An arginine in one of the target's helices offers a positive charge beside a patch of aromatic and other nonpolar side chains. The target is a DUF2384 domain-containing protein from Hyphomicrobiales, and the binder is a nanobody. All structures here are models, and computation, not measurement, decides whether an edit strengthens, weakens or maintains binding.

Target sequence: MFTPRELEIAASAVVRLFRKWDLSDGTACQILGNLAPETYSAWQRSDFGQIDQDVGIRLSLLIGIHKCLRTLFKDPERGYSWIRIANSAFDHLPPLEVMAKGDIASLAYVRARLETMMTDVSSW

Starting nanobody: QVQLQESGGGLVQPGGSLRLSCAASGDVSSIVVMGWYRQSPGKQRELVATILQTGATKHVYSVKGRFTISRENAKNAWYLQMNSLKPEDTGVYYCHARTESMRSSWGQGTQVTVSS

In silico complex, binder last:
Amino acid sequence: MFTPRELEIAASAVVRLFRKWDLSDGTACQILGNLAPETYSAWQRSDFGQIDQDVGIRLSLLIGIHKCLRTLFKDPERGYSWIRIANSAFDHLPPLEVMAKGDIASLAYVRARLETMMTDVSSW
Amino acid sequence: QVQLQESGGGLVQPGGSLRLSCAASGDVSSIVVMGWYRQSPGKQRELVATILQTGATKHVYSVKGRFTISRENAKNAWYLQMNSLKPEDTGVYYCHARTESMRSSWGQGTQVTVSS
Repeated sequence: MFTPRELEIAASAVVRLFRKWDLSDGTACQILGNLAPETYSAWQRSDFGQIDQDVGIRLSLLIGIHKCLRTLFKDPERGYSWIRIANSAFDHLPPLEVMAKGDIASLAYVRARLETMMTDVSSW
Repeated sequence: QVQLQESGGGLVQPGGSLRLSCAASGDVSSIVVMGWYRQSPGKQRELVATILQTGATKHVYSVKGRFTISRENAKNAWYLQMNSLKPEDTGVYYCHARTESMRSSWGQGTQVTVSS
């Protein structure tokens, strides 16, 4: 269970991440599980309201993806651009396309691939 | 595409040292993770150590304190310094690279034999 304060911090962090990823508002909303565009616009103005726990799960996964990329790439800009690089782990699709499917499973899969890439043979 | 070539293997007595080298060519700037793996007789290939593009390293428990993975930035080369070698360290050692597109490259392997 996420507290309201944790959700607010996570939403703020993800808005900043999505700006670094140079996402359209439409794509951002898709990744967040078809979040209402009005809600996302409010987040961009630091007006968070109540955030559902399911949205919180997506926010947490996105923060995890970001942390993995920051660990892997010495140059942060290569980490930000990584989401658009066609990728053999995702049937040669860019990770952005996988995340834009909007389900939690797709986000979890991207995060899992990044996590295992850093640590062991099973990711190889 | 990335190509890897290992060198530095050989026969050494217990307690001795070896330094393995991995030379990389091709799209080297795309490499984000390098690792050393080994395959002992009758066993599966296993991770020994990794180094990330950021410089962060990880060594498996059985080699911690004895082996050190490192990178020479200017030469596109990675190393495994192996000290206090034991017969259990005998095996074929492989260099491995993972690129930003998650493509995987292996070297041909270099034999390390620790025997009296």

Numbering runs sequentially along each chain, without an antibody scheme. The arginine is target R78, initially paired with binder E100 in CDR3. The binder's CDR2 lies along target T71 to K74, while its CDR1 meets target F73 and M117. Below, edited residues are always the binder's, and the residues they touch are the target's.

What happens with Q53D/T54S/M102F? In CDR2, Q53 hydrogen-bonds to the K74 backbone and T54 to that of T71, while M102 in CDR3 nestles among W82, F90, L114, M117 and their neighbors. The design ranks better and becomes the current lead. D53 keeps its hydrogen bond and adds a salt bridge to R78, S54 adds a backbone bond to L72, and F102 rests against A89, R113 and M117. The new charge pair is a plausible cause, though the edits cannot be separated.

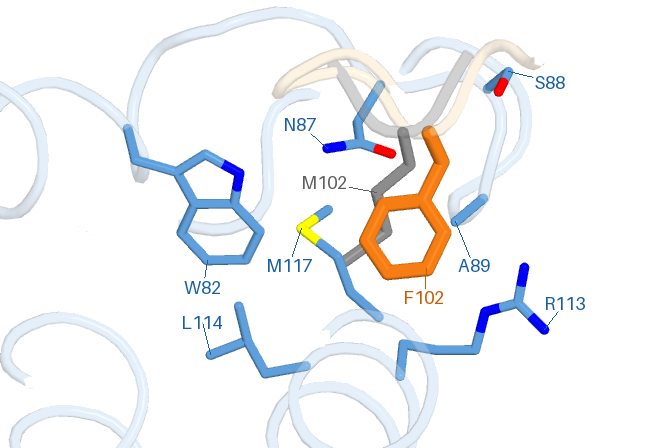
M102F near target W82, A89, R113 and M117, with the old side chain gray, the new one orange and target residues blue. In every panel, a dashed line is a polar contact in that particular model; a bond that most other predictions lack is treated as absent in the text.

How does S29V/E100P/S101G fare? S29 in CDR1 hydrogen-bonds with R78, E100 forms a salt bridge to it, and S101 bonds with S88. This design ranks far worse, and the nanobody shifts to another pose. V29 has no stable partner, while P100 and G101 end up by R70. Proline lacks both the charge and the backbone NH of glutamate, so CDR3 may have lost its anchor.

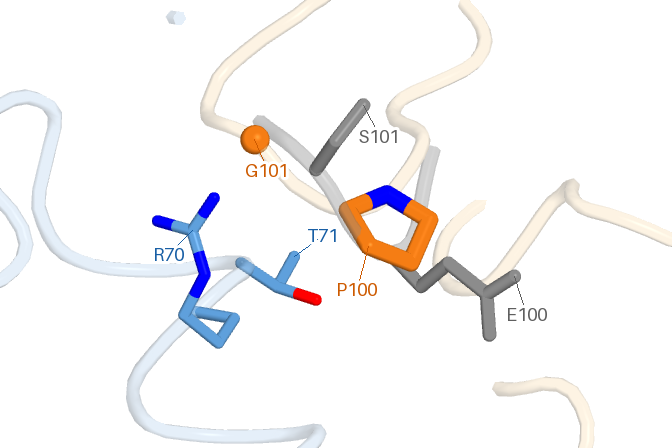
E100P and S101G with target R70 and T71.

What about E100D alone? Besides pairing with R78, E100 touches F73 and I85 and bonds through backbone to W82 and N87. Predicted affinity is essentially unchanged, so the current lead stays. D100 gives up the nonpolar contacts but keeps the polar ones, suggesting that the acid matters more than its length.

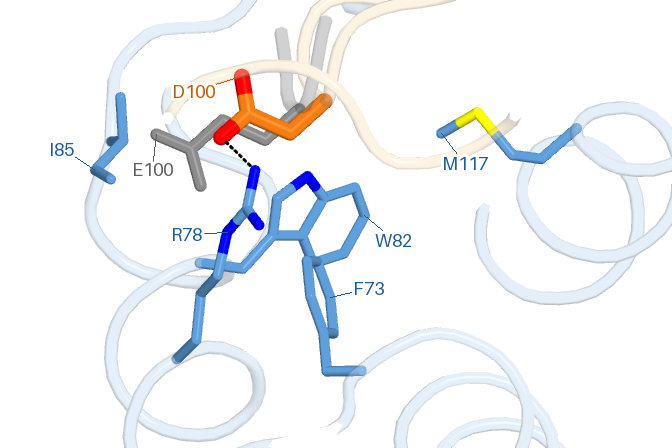
E100D beside target F73, R78, W82 and I85.

Where does R98I/E100Y/S101I take us? These CDR3 residues touch M117, pair with R78 and bond with S88, respectively. The design is predicted to bind far more weakly, and no reliable pose emerges. Removing the acid while crowding the loop with bulky groups is a possible reason.

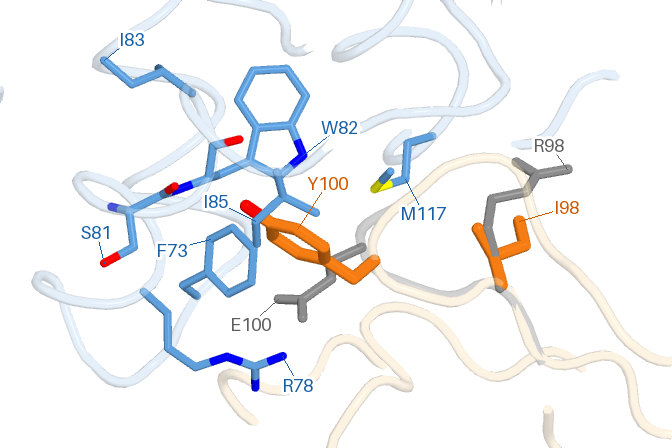
E100Y and R98I with target F73, R78, W82 and M117.

What follows from S30N/L52Y/S54K? S30 in CDR1 grazes R78, while L52 in CDR2 lies against T71 and L72, where S54 makes its hydrogen bonds. The edits are expected to reduce affinity sharply. Y52 reaches M118, but K54 loses those bonds and brings a positive charge near R70, and binder D53 loses its salt bridge. Repulsion may be displacing the loop.

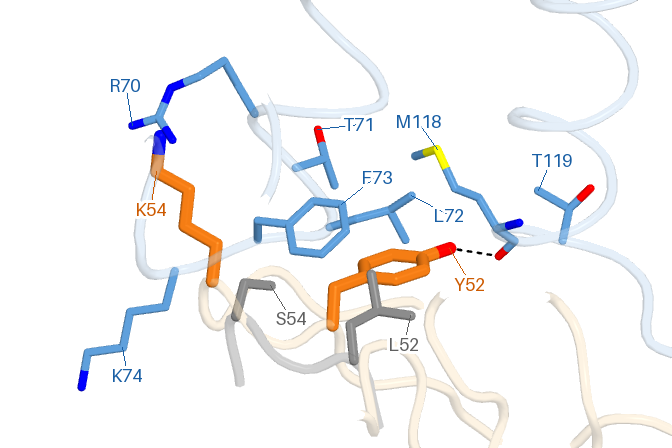
S54K and L52Y near target R70, T71, K74 and M118.

What does A56I do? This CDR2 alanine has no lasting contact with the target. The design is predicted to bind more tightly and takes over as the current lead. I56 only brushes T71, while binder R98 gains a hydrogen bond to the M117 backbone and binder W106 meets V121. So light a touch hardly explains the gain, which may be indirect.

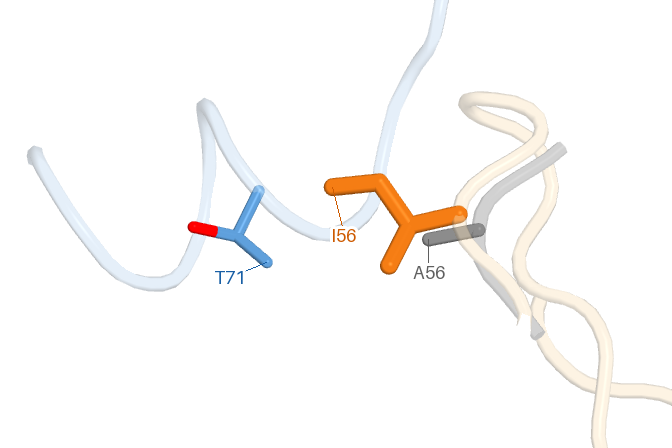
A56I beside target T71.

How about I31Q/V32Y/I56N? In CDR1, I31 skims R78 and V32 sits against L72, F73 and M117, while I56 is at the edge of T71. The design ranks far worse and cannot be placed with confidence. Tyrosine may be too large for the space at 32, though replacing the isoleucines with polar residues could also be responsible.

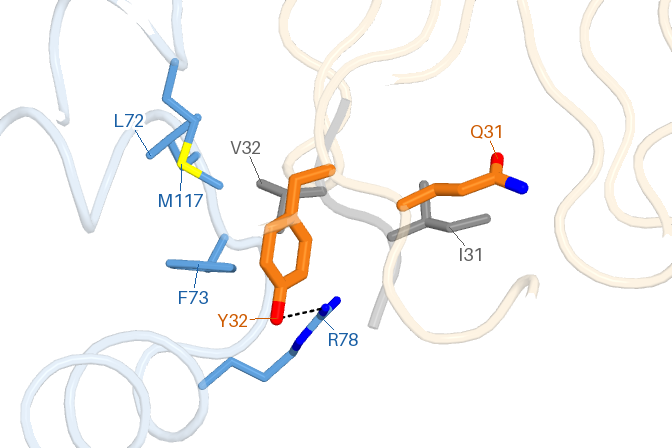
V32Y and I31Q with target L72, F73, R78 and M117.

What comes of S30N/D53R/F102G? S30 is marginally in touch with R78, D53 pairs with it, and F102 covers N87, A89, R113 and M117. Modelled binding is much weaker, with no dependable pose. An arginine at 53 would be likely to repel R78, and glycine at 102 leaves nothing to fill the nonpolar patch.

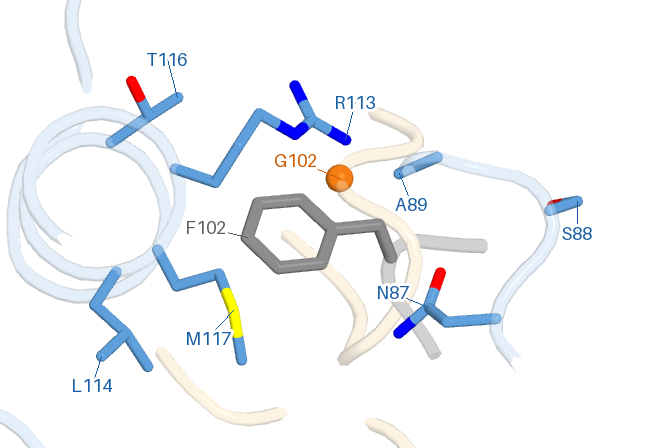
F102G with target N87, A89, R113 and M117.

And V32L/E100D/R103G? V32 touches L72, F73 and M117, E100 pairs with R78, and R103 in CDR3 has no regular partner. The edits are expected to enhance affinity, and all are carried into the current lead. L32 keeps F73 and M117, D100 keeps the salt bridge, and G103 stays free. Binder F102 now also reaches W82, F90 and L114, which may account for the gain. Since E100D alone was neutral, the other edits or the combination probably matter.

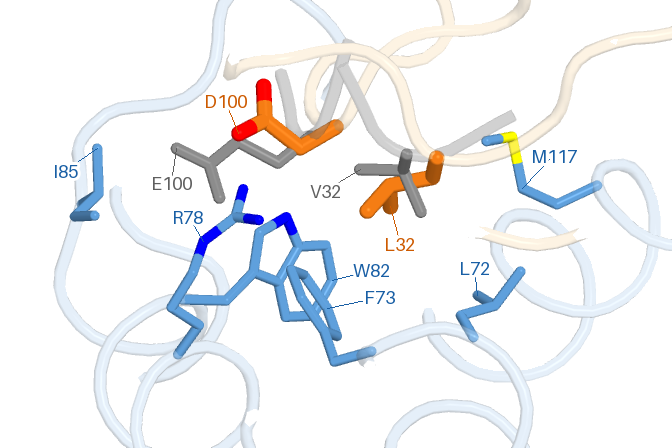
E100D and V32L near target F73, R78, W82 and M117.

What does D53G change? D53 touches K74, hydrogen-bonds to its backbone and pairs with R78. The design ranks worse. G53 makes only a backbone bond to L72, so this single edit suggests that the aspartate's polar contacts are worth having.

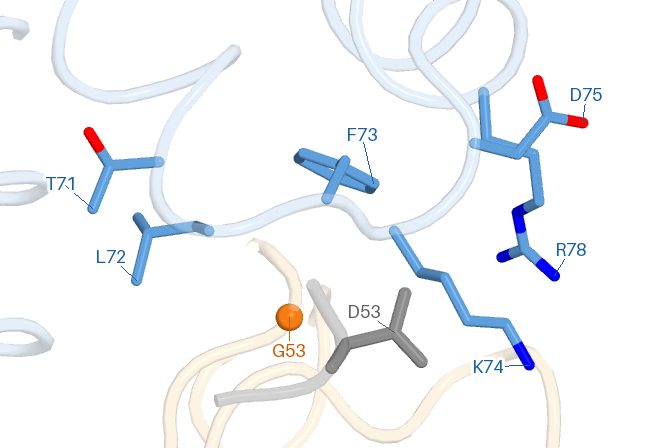
D53G beside target L72, K74 and R78.

What is the effect of S30D? In the current lead, S30 makes no persistent contact. The ranking hardly moves, and the edit is left behind. D30 finds no partner either, so an extra acid seems to offer little unless it actually reaches R78.

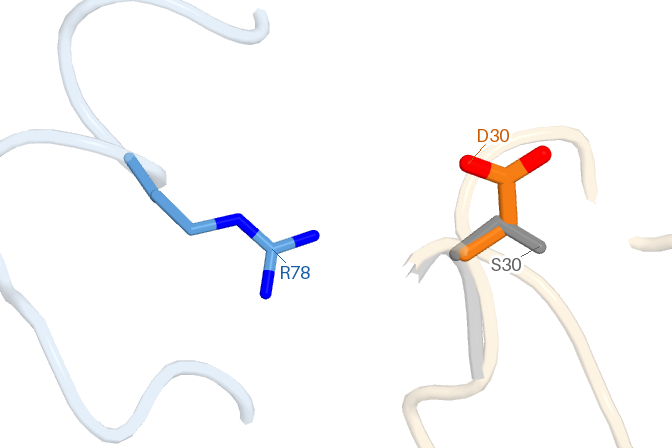
S30D with target R78.

How does S29R/T99S/D100S turn out? S29 hydrogen-bonds with R78, T99 in CDR3 grazes M117, and D100 pairs with R78. A large loss of affinity is predicted, and the pose is unresolved. The design removes an acid from beside R78 and adds a positive charge nearby, either of which could hurt.

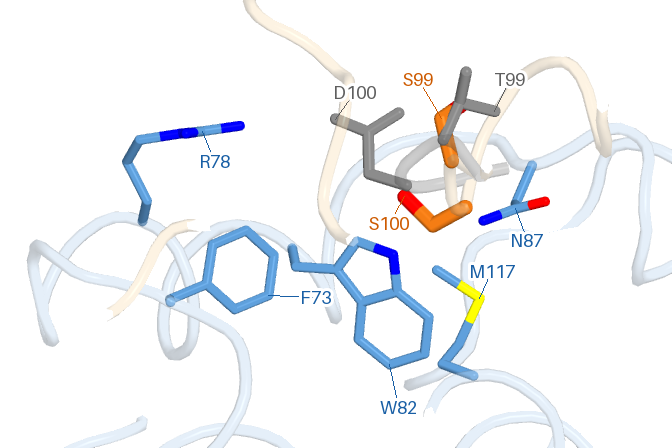
D100S and T99S with target R78, W82, N87 and M117.

What should we expect of S29T/D53E/T99G? S29 and D53 both engage R78, D53 also holds K74, and T99 lightly touches M117. The design ranks far worse. T29 and E53 preserve the polar contacts, yet binder D100 loses its salt bridge. The longer glutamate might compete for R78, or glycine might loosen CDR3; the contacts do not settle which.

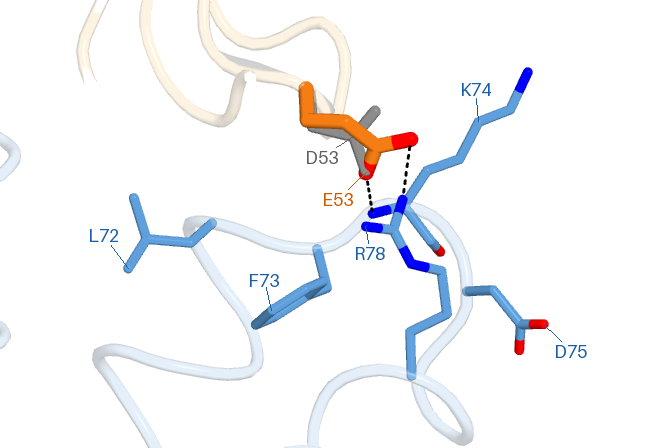
D53E near target F73, K74 and R78.

What results from S30E/D53Y/R98W? S30 is free, D53 holds K74 and R78, and R98 bonds to the T116 backbone while lying against M117 and W124. This design is predicted to bind much more weakly and has no trustworthy pose. Large rings replace charged, hydrogen-bonding residues in both CDR2 and CDR3, probably disturbing the fit.

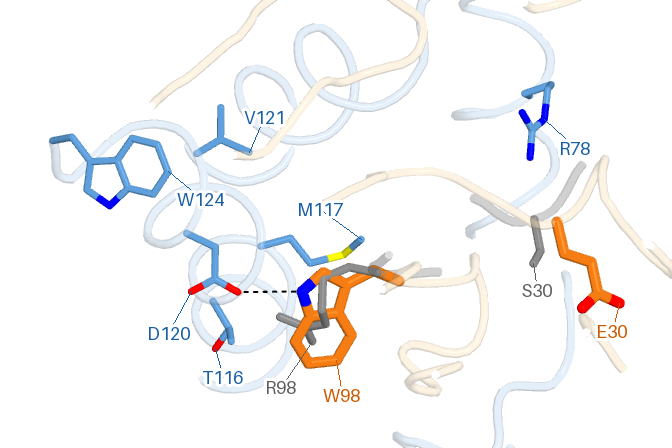
R98W and S30E with target R78, T116, M117 and W124.

How does S30G compare? The serine again starts without a stable partner. Computed binding is about the same, and the current lead is kept. G30 makes only a glancing contact with R78, consistent with a position that contributes little.

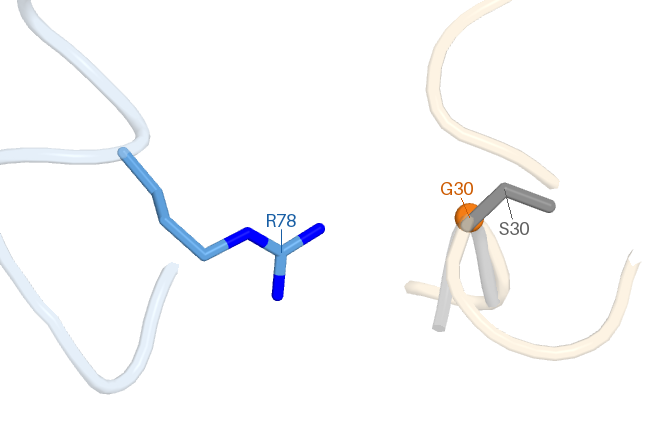
S30G with target R78.

What happens with D53W alone? The aspartate bonds to the K74 backbone and pairs with R78. The design ranks far worse. W53 touches K74 but makes neither polar contact, and binder Y37, in the framework, loses its hydrogen bond to V121. Since the drop exceeds that of glycine, bulk probably adds to the cost of losing the acid.

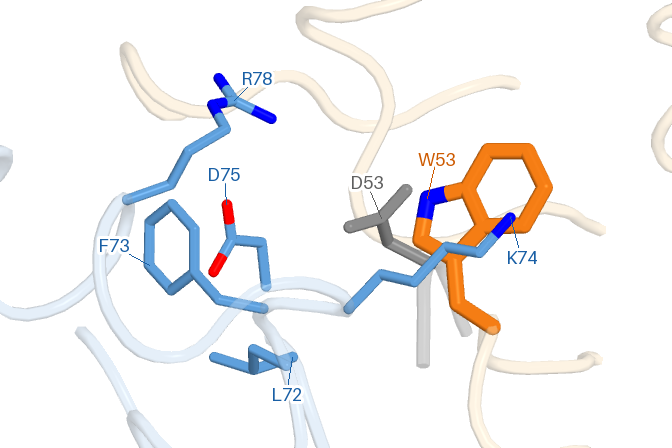
D53W beside target F73, K74 and R78.

And what of F102V? F102 sits among W82, A89, F90, R113, L114 and M117. The edit is expected to reduce affinity greatly. V102 retains only A89 and M117, apparently too short to fill the pocket.

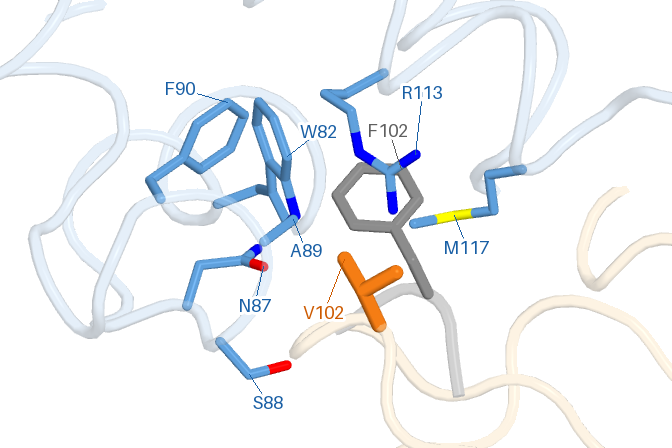
F102V near target W82, A89, F90 and M117.

Where does S54R/I56R/F102L land? S54 bonds with T71 and L72, I56 brushes T71, and F102 occupies its pocket. The design ranks worse. L102 keeps the pocket contacts and R56 reaches W124, but R54 lies close to the like charge of R70, despite bonding to its backbone. Binder Y37 also lets go of V121 and S122. The CDR2 arginines are plausible culprits, although leucine is not tested alone.

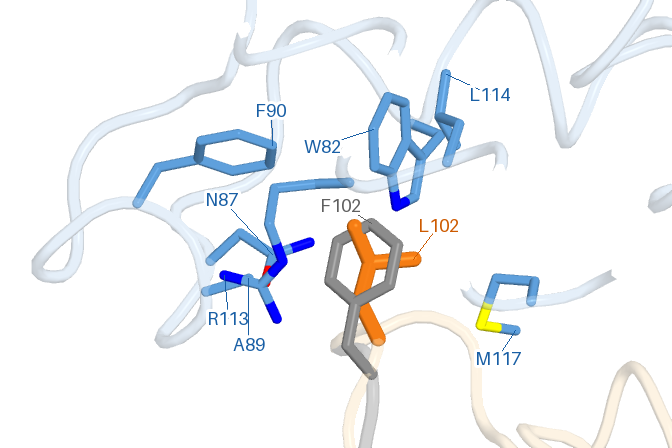
F102L among target W82, F90, L114 and M117.

What does L52M/D53W/H96L bring? L52 touches T71, D53 holds K74 and R78, and H96 in CDR3 rests on V121. Predicted binding is far weaker. M52 reaches M118 and L96 meets W124, but W53 has no salt bridge and binder S54 loses its bonds to T71 and L72. D53W alone causes a large drop, and the other edits do not rescue it.

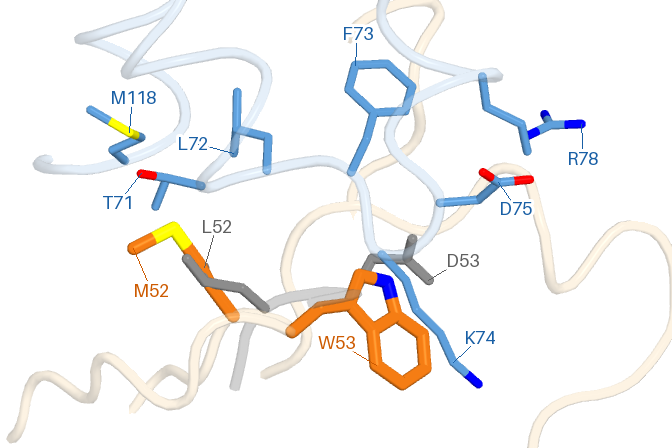
D53W and L52M near target T71, K74, R78 and M118.

The best design overall therefore carries V32L/Q53D/T54S/A56I/E100D/F102/R103G as its changed positions, with F102 coming from the M102F edit. It ranks far better than the start, and its interface is predicted with confidence.

Final nanobody: QVQLQESGGGLVQPGGSLRLSCAASGDVSSILVMGWYRQSPGKQRELVATILDSGITKHVYSVKGRFTISRENAKNAWYLQMNSLKPEDTGVYYCHARTDSFGSSWGQGTQVTVSS

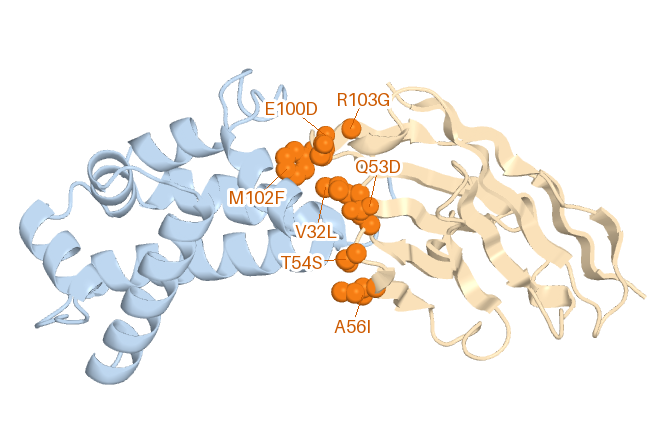
The final complex, with the target pale blue, the binder pale orange and side chains that differ from the start as orange spheres.

What does this target want from a binder? The predictions favor acids on binder positions 53 and 100, both reaching target R78: aspartate at 53, and aspartate or glutamate at 100. They favor a large nonpolar residue at 102, with phenylalanine the best supported, filling the pocket around target W82, F90, L114 and M117. The favored design also has a small hydrogen-bonding residue at 54 for the target's T71 and L72 backbone, an aliphatic residue at 32 against target F73 and M117, and isoleucine at 56. Binder Y37, H96, R98 and W106 cover the target's last helix and tail, while position 30 tolerates aspartate or glycine.

The predictions argue against bulk or loss of the acid at 53 and against a small side chain at 102. Less firmly, because those edits came in groups, they disfavor removing the acid at 100 or bringing positive charges near target R70 and R78.